Designing an antibody Fv against a Stachybotrys AA1-like protein

A tyrosine on one strand of the target, an AA1-like domain-containing protein from Stachybotrys, offered this antibody both an aromatic ring to lean on and a hydroxyl for hydrogen bonding. All structures and binding effects described here came from computational prediction, and none from a laboratory measurement.

Target sequence: MQFTTGLLALAFAISGTVAAPSPALEERQYQGFFHIQHYTEPNCEGTLITGQVFTDIASTDGTCLQPNPVTTYPSFRLRTIDGTPRPLQIFSNSDCSTANGGAVVTVLPTTPIYTCYTQQVGSAIFT

Starting Fv: VH: QVQLVQSGAEVKKPGSSVKVSCKASGGSASTRDVIYSWVRQAPGQGLEWMGGIFTLLDTPNYAQKFQGRVTITADESTSTAYMELSSLRSEDTAVYYCARLDLRTMTDVWGQGTTVTVSS VL: DIQMTQSPSSVSTSVGDRVTITCRASQDILLALAWYQQKPGKAPKLLIYDADTLESGVPSRFSGSGSGTDFTLTISTLQPEDFATYYCQQDKQFPWTFGGGTKVDIK

The two are predicted to dock like this:
């Protein structure tokens, strides 16, 4: 005689989460952000022009994001991180691809701030 | 250029709460990539960072000393940040500043300060 | 939390003097240090960010240096309007924290 204890435990766990969805949903929706800064020359030299924030939330998951403003500056650096965002791929192309020799780097929540990348920011995607 | 205007001075009794507002106006006041910080200064003392909020995500960070007593919120539709401090005591007598950091430009702007006096 | 220790707590000095203020972080903050000036009855004013970068409109007699845990604000030739209290602040990570301040007074 074998009871389906595993199925009952799963059913109870599912039922138990219905009572307070809002705080848990907000925590799952927001994971954090990366703040980057653009520079006029390679190796984050020259002039700091502007920054932008890439936010890891449910609506940005798997979406190819465009910078705002769109820029062609040759380098950027990581300046501020909040939370524990998922890895962010940053592409020189505007379409989240490496076509035609386009470059990509991956920024992690553990990447040290002030890390410099000699690459344009054409698009980005959370993975 | 953005300006920050804070609500007026308050006199409070111990055990009560105070809520201070900080309204941004001017140029790019409605930009969402900003951090509002609340910083207090007791008479004759230094600056003390209480907490901040990233307004795009309505996500606060608090200094441990104030955790559980402070609530920081933002209303994007009015470009206004709020700080509420509960269970007031005489040691909470201070000037409370708001500061706004625009993460795109790194522009740093401060309000004029709000004096909160806690006395019997 | 990252503690910031400033020294000296005060300095008595004269117009034209060179003033040096130090700030030490309890852990490595890389370059994530700002310097603020505050005059009595006024809000703080940002002078320097990223350890050595002057905020727009700040006179070149102000300079910042250092990295890691040890940082310095220097006023090369003190002017009458520079008598104030100076604060360092780290923004490496939340919660952000200030140093205890350094009051620069007329001798």
């Amino acid at each position: 005689m074998q009871f389906t204890t595993g199925l009952l435990a799963l059913a109870f766990a599912i039922s138990g989460t219905v009572a307070a969805p809002s705080p848990a949903l907000e925590e799952r929706q927001y994971q954090g952000f990366f703040h980057i800064q653009h520079y006029t020359e390679p190796n984050c030299e020259g002039t700091l022009i502007t920054g932008q924030v890439f936010t890891d939330i449910a609506s940005t998951d798997g979406t190819c994001l465009q910078p705002n403003p769109v820029t062609t500056y040759p380098s950027f650096r990581l300046r501020t991180i909040d939370g524990t965002p998922r890895p962010l791929q940053i592409f020189s192309n505007s379409d989240c691809s490496t076509a035609n020799g386009g470059a990509v780097v991956t920024v992690l929540p553990t990447t040290p701030i002030y890390t410099c990348y000699t690459q344009q920011v054409g698009s980005a995607i959370f993975t | 250029q953005v300006q920050l205007v804070q609500s007026g001075a308050e006199v409070k009794k111990p055990g009560s709460s105070v809520k201070v507002s900080c309204k941004a106006s001017g140029g790019s006041a409605s930009t969402r990539d900003v951090i509002y910080s609340w910083v207090r200064q007791a008479p004759g003392q230094g600056l003390e960072w209480m907490g901040g909020i990233f307004t795009l995500l309505d996500t606060p960070n608090y200094a441990q000393k104030f955790q559980g007593r402070v609530t920081i919120t933002a209303d994007e539709s009015t470009s206004t940040a709020y700080m509420e401090l509960s269970s007031l005591r005489s040691e909470d007598t201070a000037v409370y500043y708001c500061a706004r950091l625009d993460l795109r430009t790194m522009t740093d702007v401060w309000g004029q300060g709000t004096t909160v006096t806690v006395s019997s | 939390d990252i503690q910031m220790t400033q020294s000296p707590s005060s300095v008595s000095t004269s117009v034209g003097d060179r003033v040096t203020i130090t700030c030490r972080a309890s852990q490595d903050i890389l370059l994530a240090l700002a310097w603020y000036q505050q005059k009595p009855g006024k809000a703080p004013k940002l002078l320097i960010y990223d350890a050595d970068t002057l905020e727009s409109g700040v006179p070149s007699r102000f300079s910042g240096s250092g990295s890691g845990t040890d940082f310095t604000l220097t006023i090369s030739t003190l002017q009458p309007e520079d008598f104030a209290t100076y604060y360092c602040q780290q923004d490496k990570q939340f919660p952000w924290t200030f140093g205890g301040g350094t009051k620069v007074d007329i001798k």

Numbering runs sequentially along each chain. At the start, light-chain CDR-L1 lay against target Tyr114, while light-chain Asp50 and Asp91 met the positive patch of target Arg77 and Arg79. Heavy-chain Phe54 and Leu103 covered the hydrophobic target residues Phe33 and Val53. Each variant was made from the working design, the best so far, and compared with it.

Predicted affinity after heavy-chain p.Leu103Phe / light-chain p.Ala32Ile stood below that of the starting design. In CDR-H3, phenylalanine kept leucine's contacts with target Phe33 and His35 but lost Val53. In CDR-L1, isoleucine lost alanine's backbone hydrogen bond to target Tyr114, as did neighbouring light-chain Leu31. The pose shifted, and either edit could have been responsible.

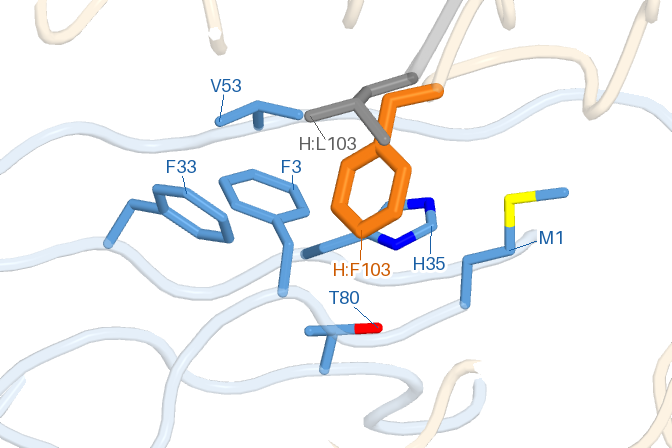
Heavy-chain p.Leu103Phe near target Phe33, His35 and Val53, with the old side chain in gray overlaid on the new pose, the new one in orange and target residues in blue. Here and below, any dashes link polar atoms that lie close in one sampled model; some don't hold up in repeat predictions, and the text doesn't count them.

Once heavy-chain p.Phe54Arg / light-chain p.Ala32Ser was introduced, the Fv became a far weaker binder in the prediction. No reliable pose emerged. Replacing the CDR-H2 ring on target Phe33 and Val53 with a charge plausibly hurt, although the serine replacing alanine beside target Tyr114 may have contributed.

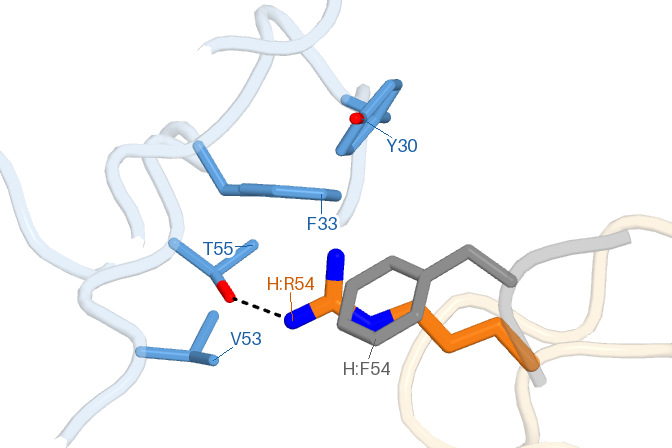
Heavy-chain p.Phe54Arg beside target Phe33 and Val53.

According to the structural model, heavy-chain p.Leu103Phe / light-chain p.Asp50Ser left binding about the same. In CDR-L2, serine gave up aspartate's salt bridges to target Arg77 and Arg79 and its hydrogen bond to Tyr114. However, the Fv docked differently, with the phenylalanine against target His35 and Thr80, and that arrangement may have compensated. The variant was not kept.

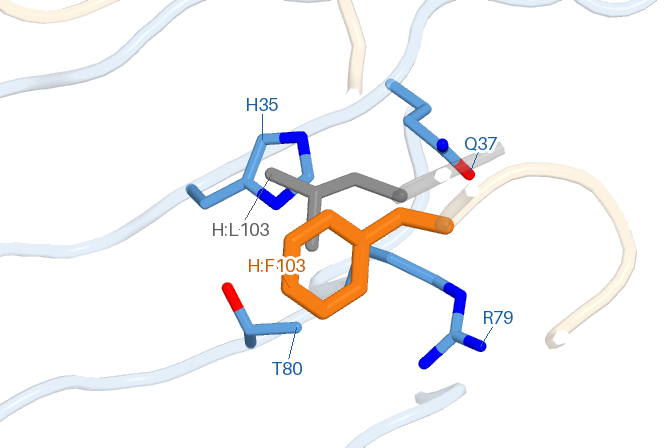
Heavy-chain p.Leu103Phe overlaid in the new pose, near target His35, Arg79 and Thr80.

The computed effect of heavy-chain p.Leu56Tyr / p.Leu103Ser was a reduction in binding. The CDR-H2 tyrosine reached target Val53, where leucine had only brushed Thr55. Serine, small and polar, lost the packing on target Phe33, His35 and Val53, and adjacent heavy-chain Arg104 lost its backbone pairing with target Gly51. These losses probably outweighed the gain.

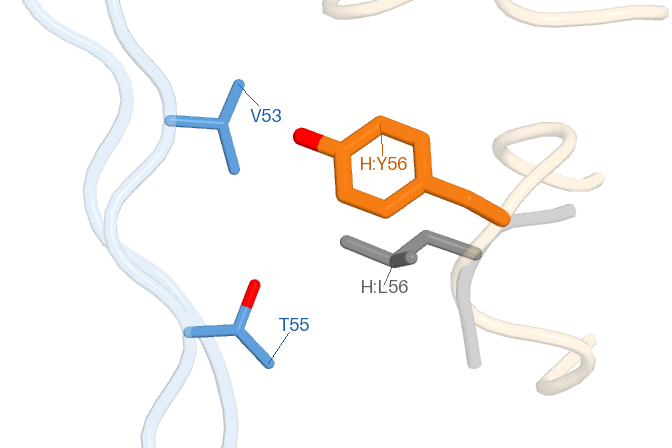
Heavy-chain p.Leu56Tyr with target Val53 and Thr55.

With heavy-chain p.Met106Ala / light-chain p.Asp91Trp included, the Fv was expected to underperform the working design by a wide margin. The CDR-L3 tryptophan could not replace aspartate's salt bridge to target Arg79, and the CDR-H3 alanine lost methionine's faint contact with target His35 and Gln37. The Fv adopted another pose.

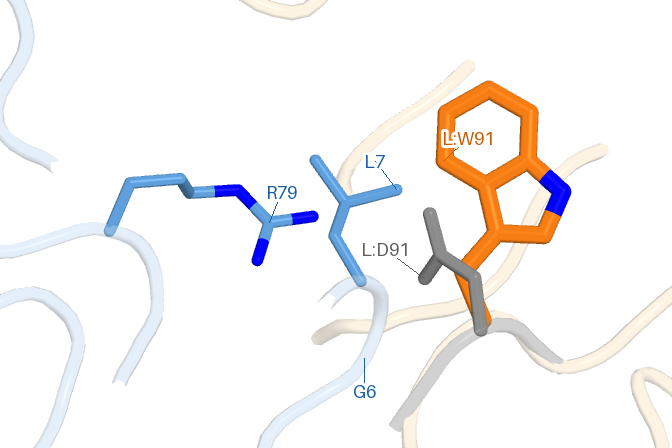
Light-chain p.Asp91Trp overlaid in the new pose, near target Gly6, Leu7 and Arg79.

For heavy-chain p.Asn61Val / p.Leu103Lys, predicted affinity was sharply down. Lysine still held target His35 but left Phe33 and Val53, and it brought a positive charge near target Arg79, a likely repulsion. The CDR-H2 valine lost only a marginal contact with target Asp82.

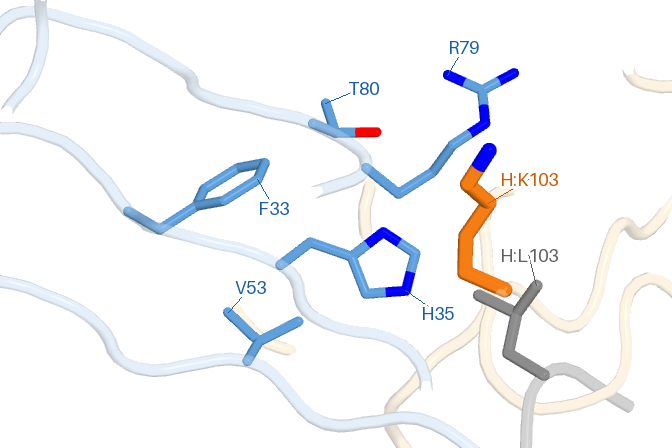
Heavy-chain p.Leu103Lys among target Phe33, His35, Val53 and Arg79.

Modelled affinity after heavy-chain p.Thr59Phe / light-chain p.Asp50Gly fell far below that of the working design. The CDR-H2 threonine had rested on target Tyr30, and glycine removed the carboxylate that had paired with target Arg77 and Arg79. Without a trustworthy pose, the cause remained uncertain.

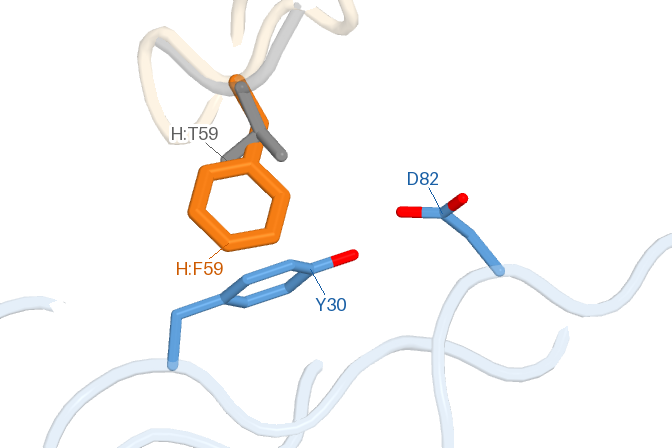
Heavy-chain p.Thr59Phe placed on the earlier pose, near target Tyr30 and Asp82.

Once heavy-chain p.Asp33Thr / light-chain p.Ala32Arg was introduced, predicted binding was neither clearly tighter nor weaker. The CDR-H1 threonine lay on target Val53 as aspartate had. The arginine approached the like charge of target Arg79, but hydrogen-bonded to its backbone and to target Thr80 and Tyr114. Gains and costs may have cancelled in the shifted pose, and the starting sequence remained the working design.

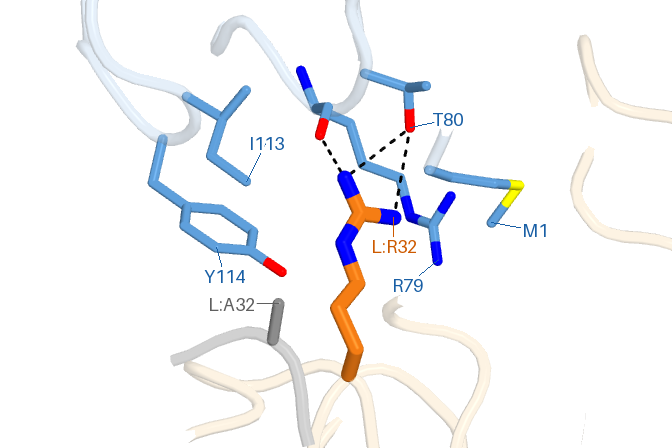
Light-chain p.Ala32Arg with target Arg79, Thr80 and Tyr114.

The computed effect of heavy-chain p.Asp108Glu / light-chain p.Lys92Tyr on binding was an improvement. The CDR-L3 tyrosine lay against target Ile113 as lysine had, and a broad ring plausibly suited that hydrophobic side chain better. Neither acid at the CDR-H3 position contacted the target steadily, though nearby heavy-chain Met106 now packed against target His35, so an indirect contribution was possible. Both edits entered the working design.

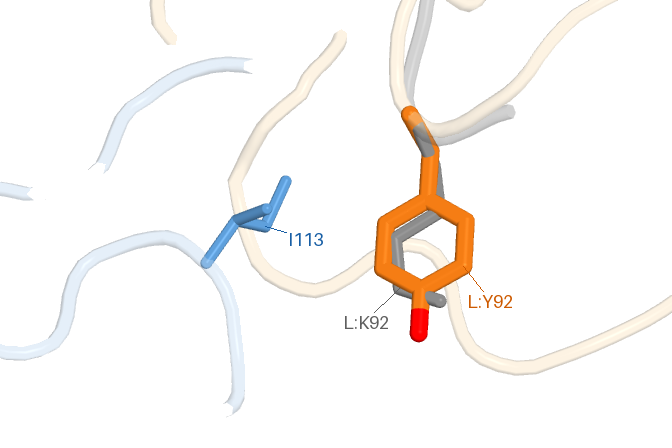
Light-chain p.Lys92Tyr beside target Ile113.

With heavy-chain p.Leu56Ile / light-chain p.Asp50Thr included, the Fv was expected to bind far less well than the new working design. Isoleucine, like leucine, only grazed target Thr55. Threonine offered a neutral hydrogen bond to target Arg79 in place of the salt bridges, probably a poor exchange. The pose shifted, and heavy-chain Phe54 left target Val53.

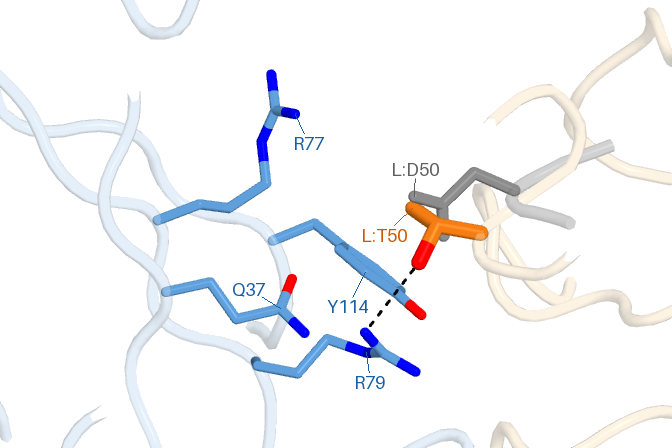
Light-chain p.Asp50Thr with target Arg77, Arg79 and Tyr114.

For heavy-chain p.Asp33Val / light-chain p.Asp50Tyr, predicted affinity dropped steeply. Valine replaced a residue resting on target Val53, while bulky, uncharged tyrosine replaced the partner of target Arg77 and Arg79. The lost charge was a plausible cause, but the complex could not be placed with confidence.

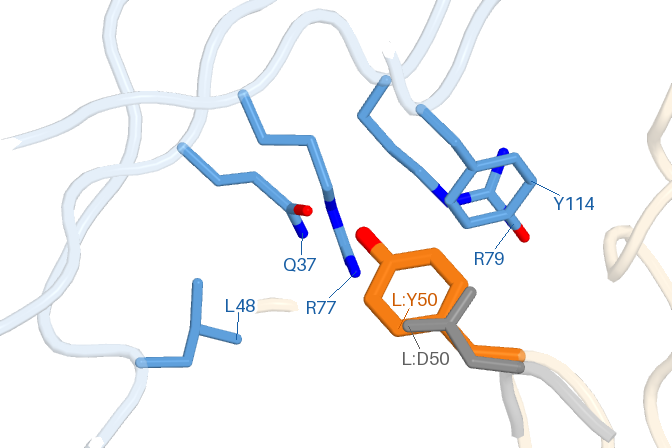
Light-chain p.Asp50Tyr placed on the earlier pose, near target Arg77, Arg79 and Tyr114.

Predicted affinity after light-chain p.Phe94Tyr / p.Trp96His stood above that of the working design. In CDR-L3, tyrosine preserved phenylalanine's packing on target Asp82 and added a hydrogen bond to it, as expected of a hydroxyl beside a carboxylate. Neither tryptophan nor histidine made a lasting target contact. Meanwhile, heavy-chain Leu57 moved from target Tyr30 and Thr55 onto Gln31 and Phe33. The new bond was an appealing explanation, but the edits were never separated, and both were carried forward.

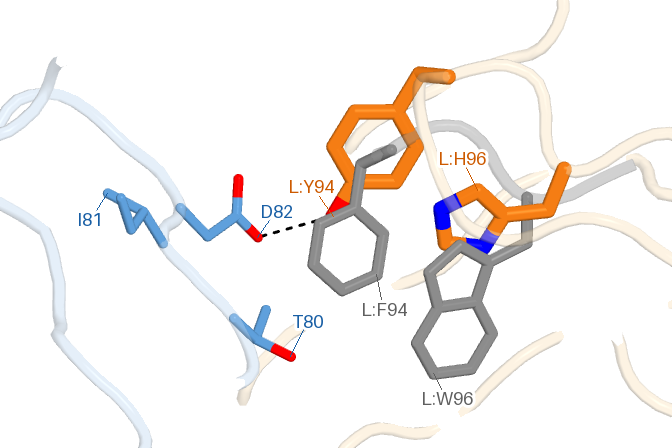
Light-chain p.Phe94Tyr / p.Trp96His near target Thr80, Ile81 and Asp82.

Once heavy-chain p.Asn61Arg / p.Leu103Phe was introduced, the modelled Fv became a weaker binder. Arginine gained a salt bridge to target Asp82 and a hydrogen bond to Tyr30, and phenylalanine retained leucine's contacts. Those contacts did not explain the decline, although the pose shifted and light-chain Tyr94 lost its packing on target Asp82.

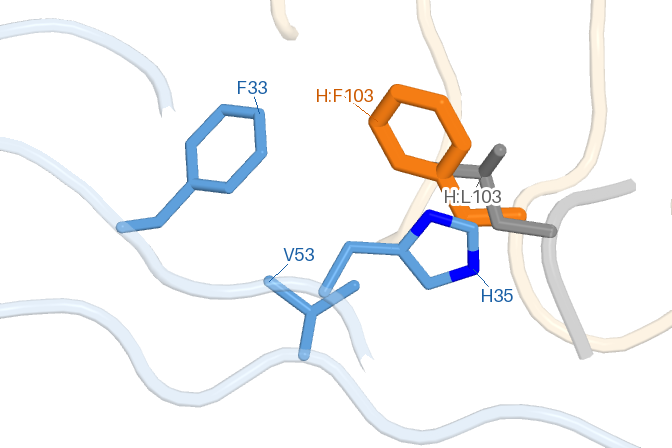
Heavy-chain p.Leu103Phe with target Phe33, His35 and Val53.

According to the structural model, heavy-chain p.Leu57Phe / light-chain p.Asp50Ser greatly decreased binding. The CDR-H2 phenylalanine lay on target Tyr30, Thr55 and Ile57, whereas leucine had covered Gln31, Gly32 and Phe33. Serine hydrogen-bonded to target Arg79 but made no salt bridges. Unlike the earlier variant with this serine, this one kept its pose, perhaps leaving the loss uncompensated.

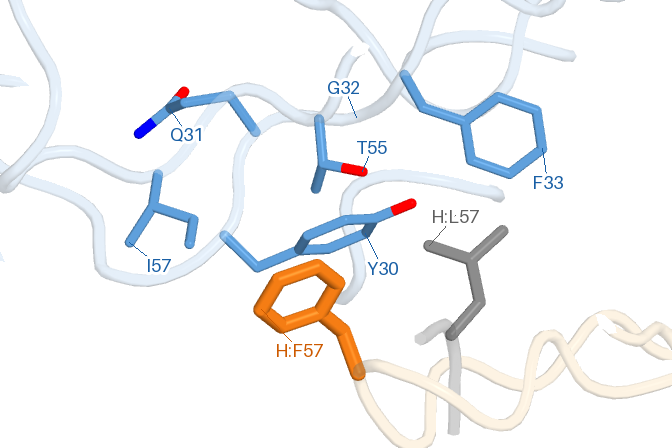
Heavy-chain p.Leu57Phe among target Tyr30, Gln31, Phe33, Thr55 and Ile57.

The computed effect of heavy-chain p.Leu103Thr / light-chain p.Leu31Ile was a large reduction in binding. Threonine kept the backbone hydrogen bond to target His35 but none of leucine's packing. The CDR-L1 isoleucine still touched target Tyr114 but lost its backbone hydrogen bond. Both new side chains branched close to the backbone, which may have encouraged the different pose.

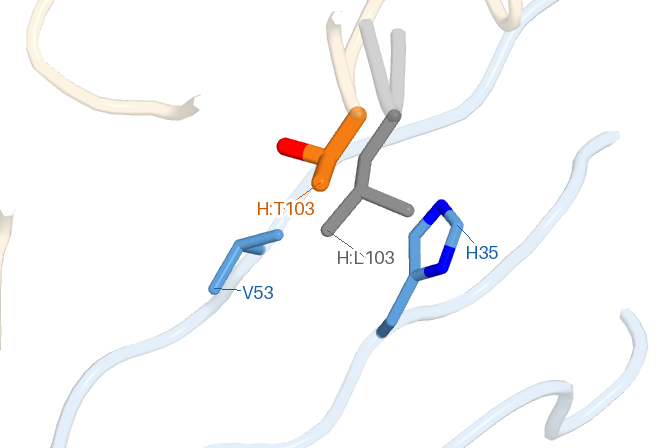
Heavy-chain p.Leu103Thr overlaid in the new pose, near target His35 and Val53.

With heavy-chain p.Arg104Phe / light-chain p.Asp50Glu included, the Fv was expected to trail far behind the working design. The CDR-H3 phenylalanine kept the backbone pairing with target Gly51 and lay against Thr50 and Pro69, but lost the hydrogen bond to Thr50. Glutamate bridged to target Arg79 while losing Arg77 and Tyr114, suggesting that length mattered as well as charge.

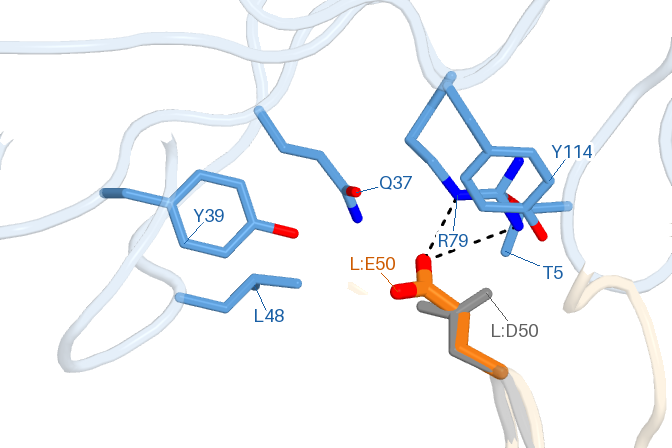
Light-chain p.Asp50Glu overlaid in the new pose, near target Arg79 and Tyr114.

For light-chain p.Tyr49Trp / p.Asp50Ile, predicted affinity was far down. The framework tryptophan rested on target Leu48, as tyrosine had. Nonpolar isoleucine made only glancing contacts, giving up the salt bridges and the hydrogen bond to target Tyr114. Added packing by heavy-chain Met106 apparently could not make up the difference.

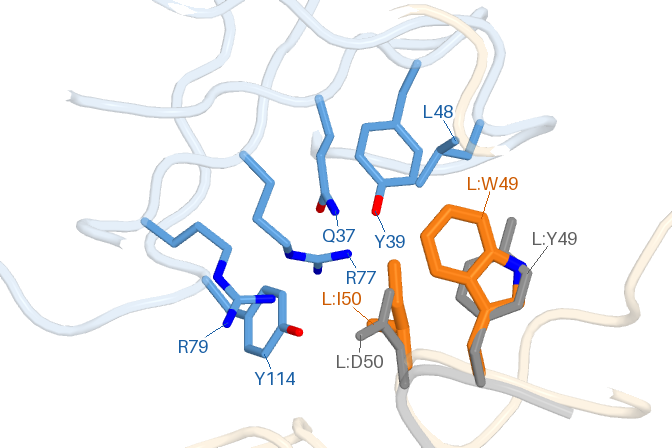
Light-chain p.Tyr49Trp / p.Asp50Ile with target Leu48, Arg77, Arg79 and Tyr114.

The best design overall carried heavy-chain p.Asp108Glu and light-chain p.Lys92Tyr / p.Phe94Tyr / p.Trp96His. It was predicted to bind far better than the start, with a confidently modelled interface.

Final Fv: VH: QVQLVQSGAEVKKPGSSVKVSCKASGGSASTRDVIYSWVRQAPGQGLEWMGGIFTLLDTPNYAQKFQGRVTITADESTSTAYMELSSLRSEDTAVYYCARLDLRTMTEVWGQGTTVTVSS VL: DIQMTQSPSSVSTSVGDRVTITCRASQDILLALAWYQQKPGKAPKLLIYDADTLESGVPSRFSGSGSGTDFTLTISTLQPEDFATYYCQQDYQYPHTFGGGTKVDIK

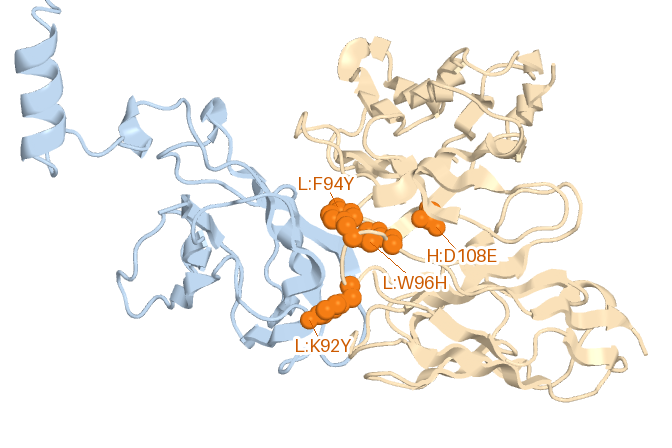
The whole final complex, with the target in pale blue, the binder in pale orange and side chains that differ from the start as orange spheres.

Taken together, the predictions favored aspartates at light-chain 50, facing target Arg77, Arg79 and Tyr114, and at light-chain 91, facing Arg79, with the CDR-L1 backbone bonded to Tyr114. Over the target's Phe33 and Val53 patch they favored hydrophobic heavy-chain Phe54, Leu57 and Leu103, with the CDR-H3 backbone bonded to target His35, Thr50 and Gly51. Gains came with tyrosines at light-chain 92 and 94, against target Ile113 and Asp82, although each arrived with a companion edit. The predictions argued against polar or charged side chains at heavy-chain 54 and 103, and against replacing either light-chain aspartate, which at best broke even in a different pose.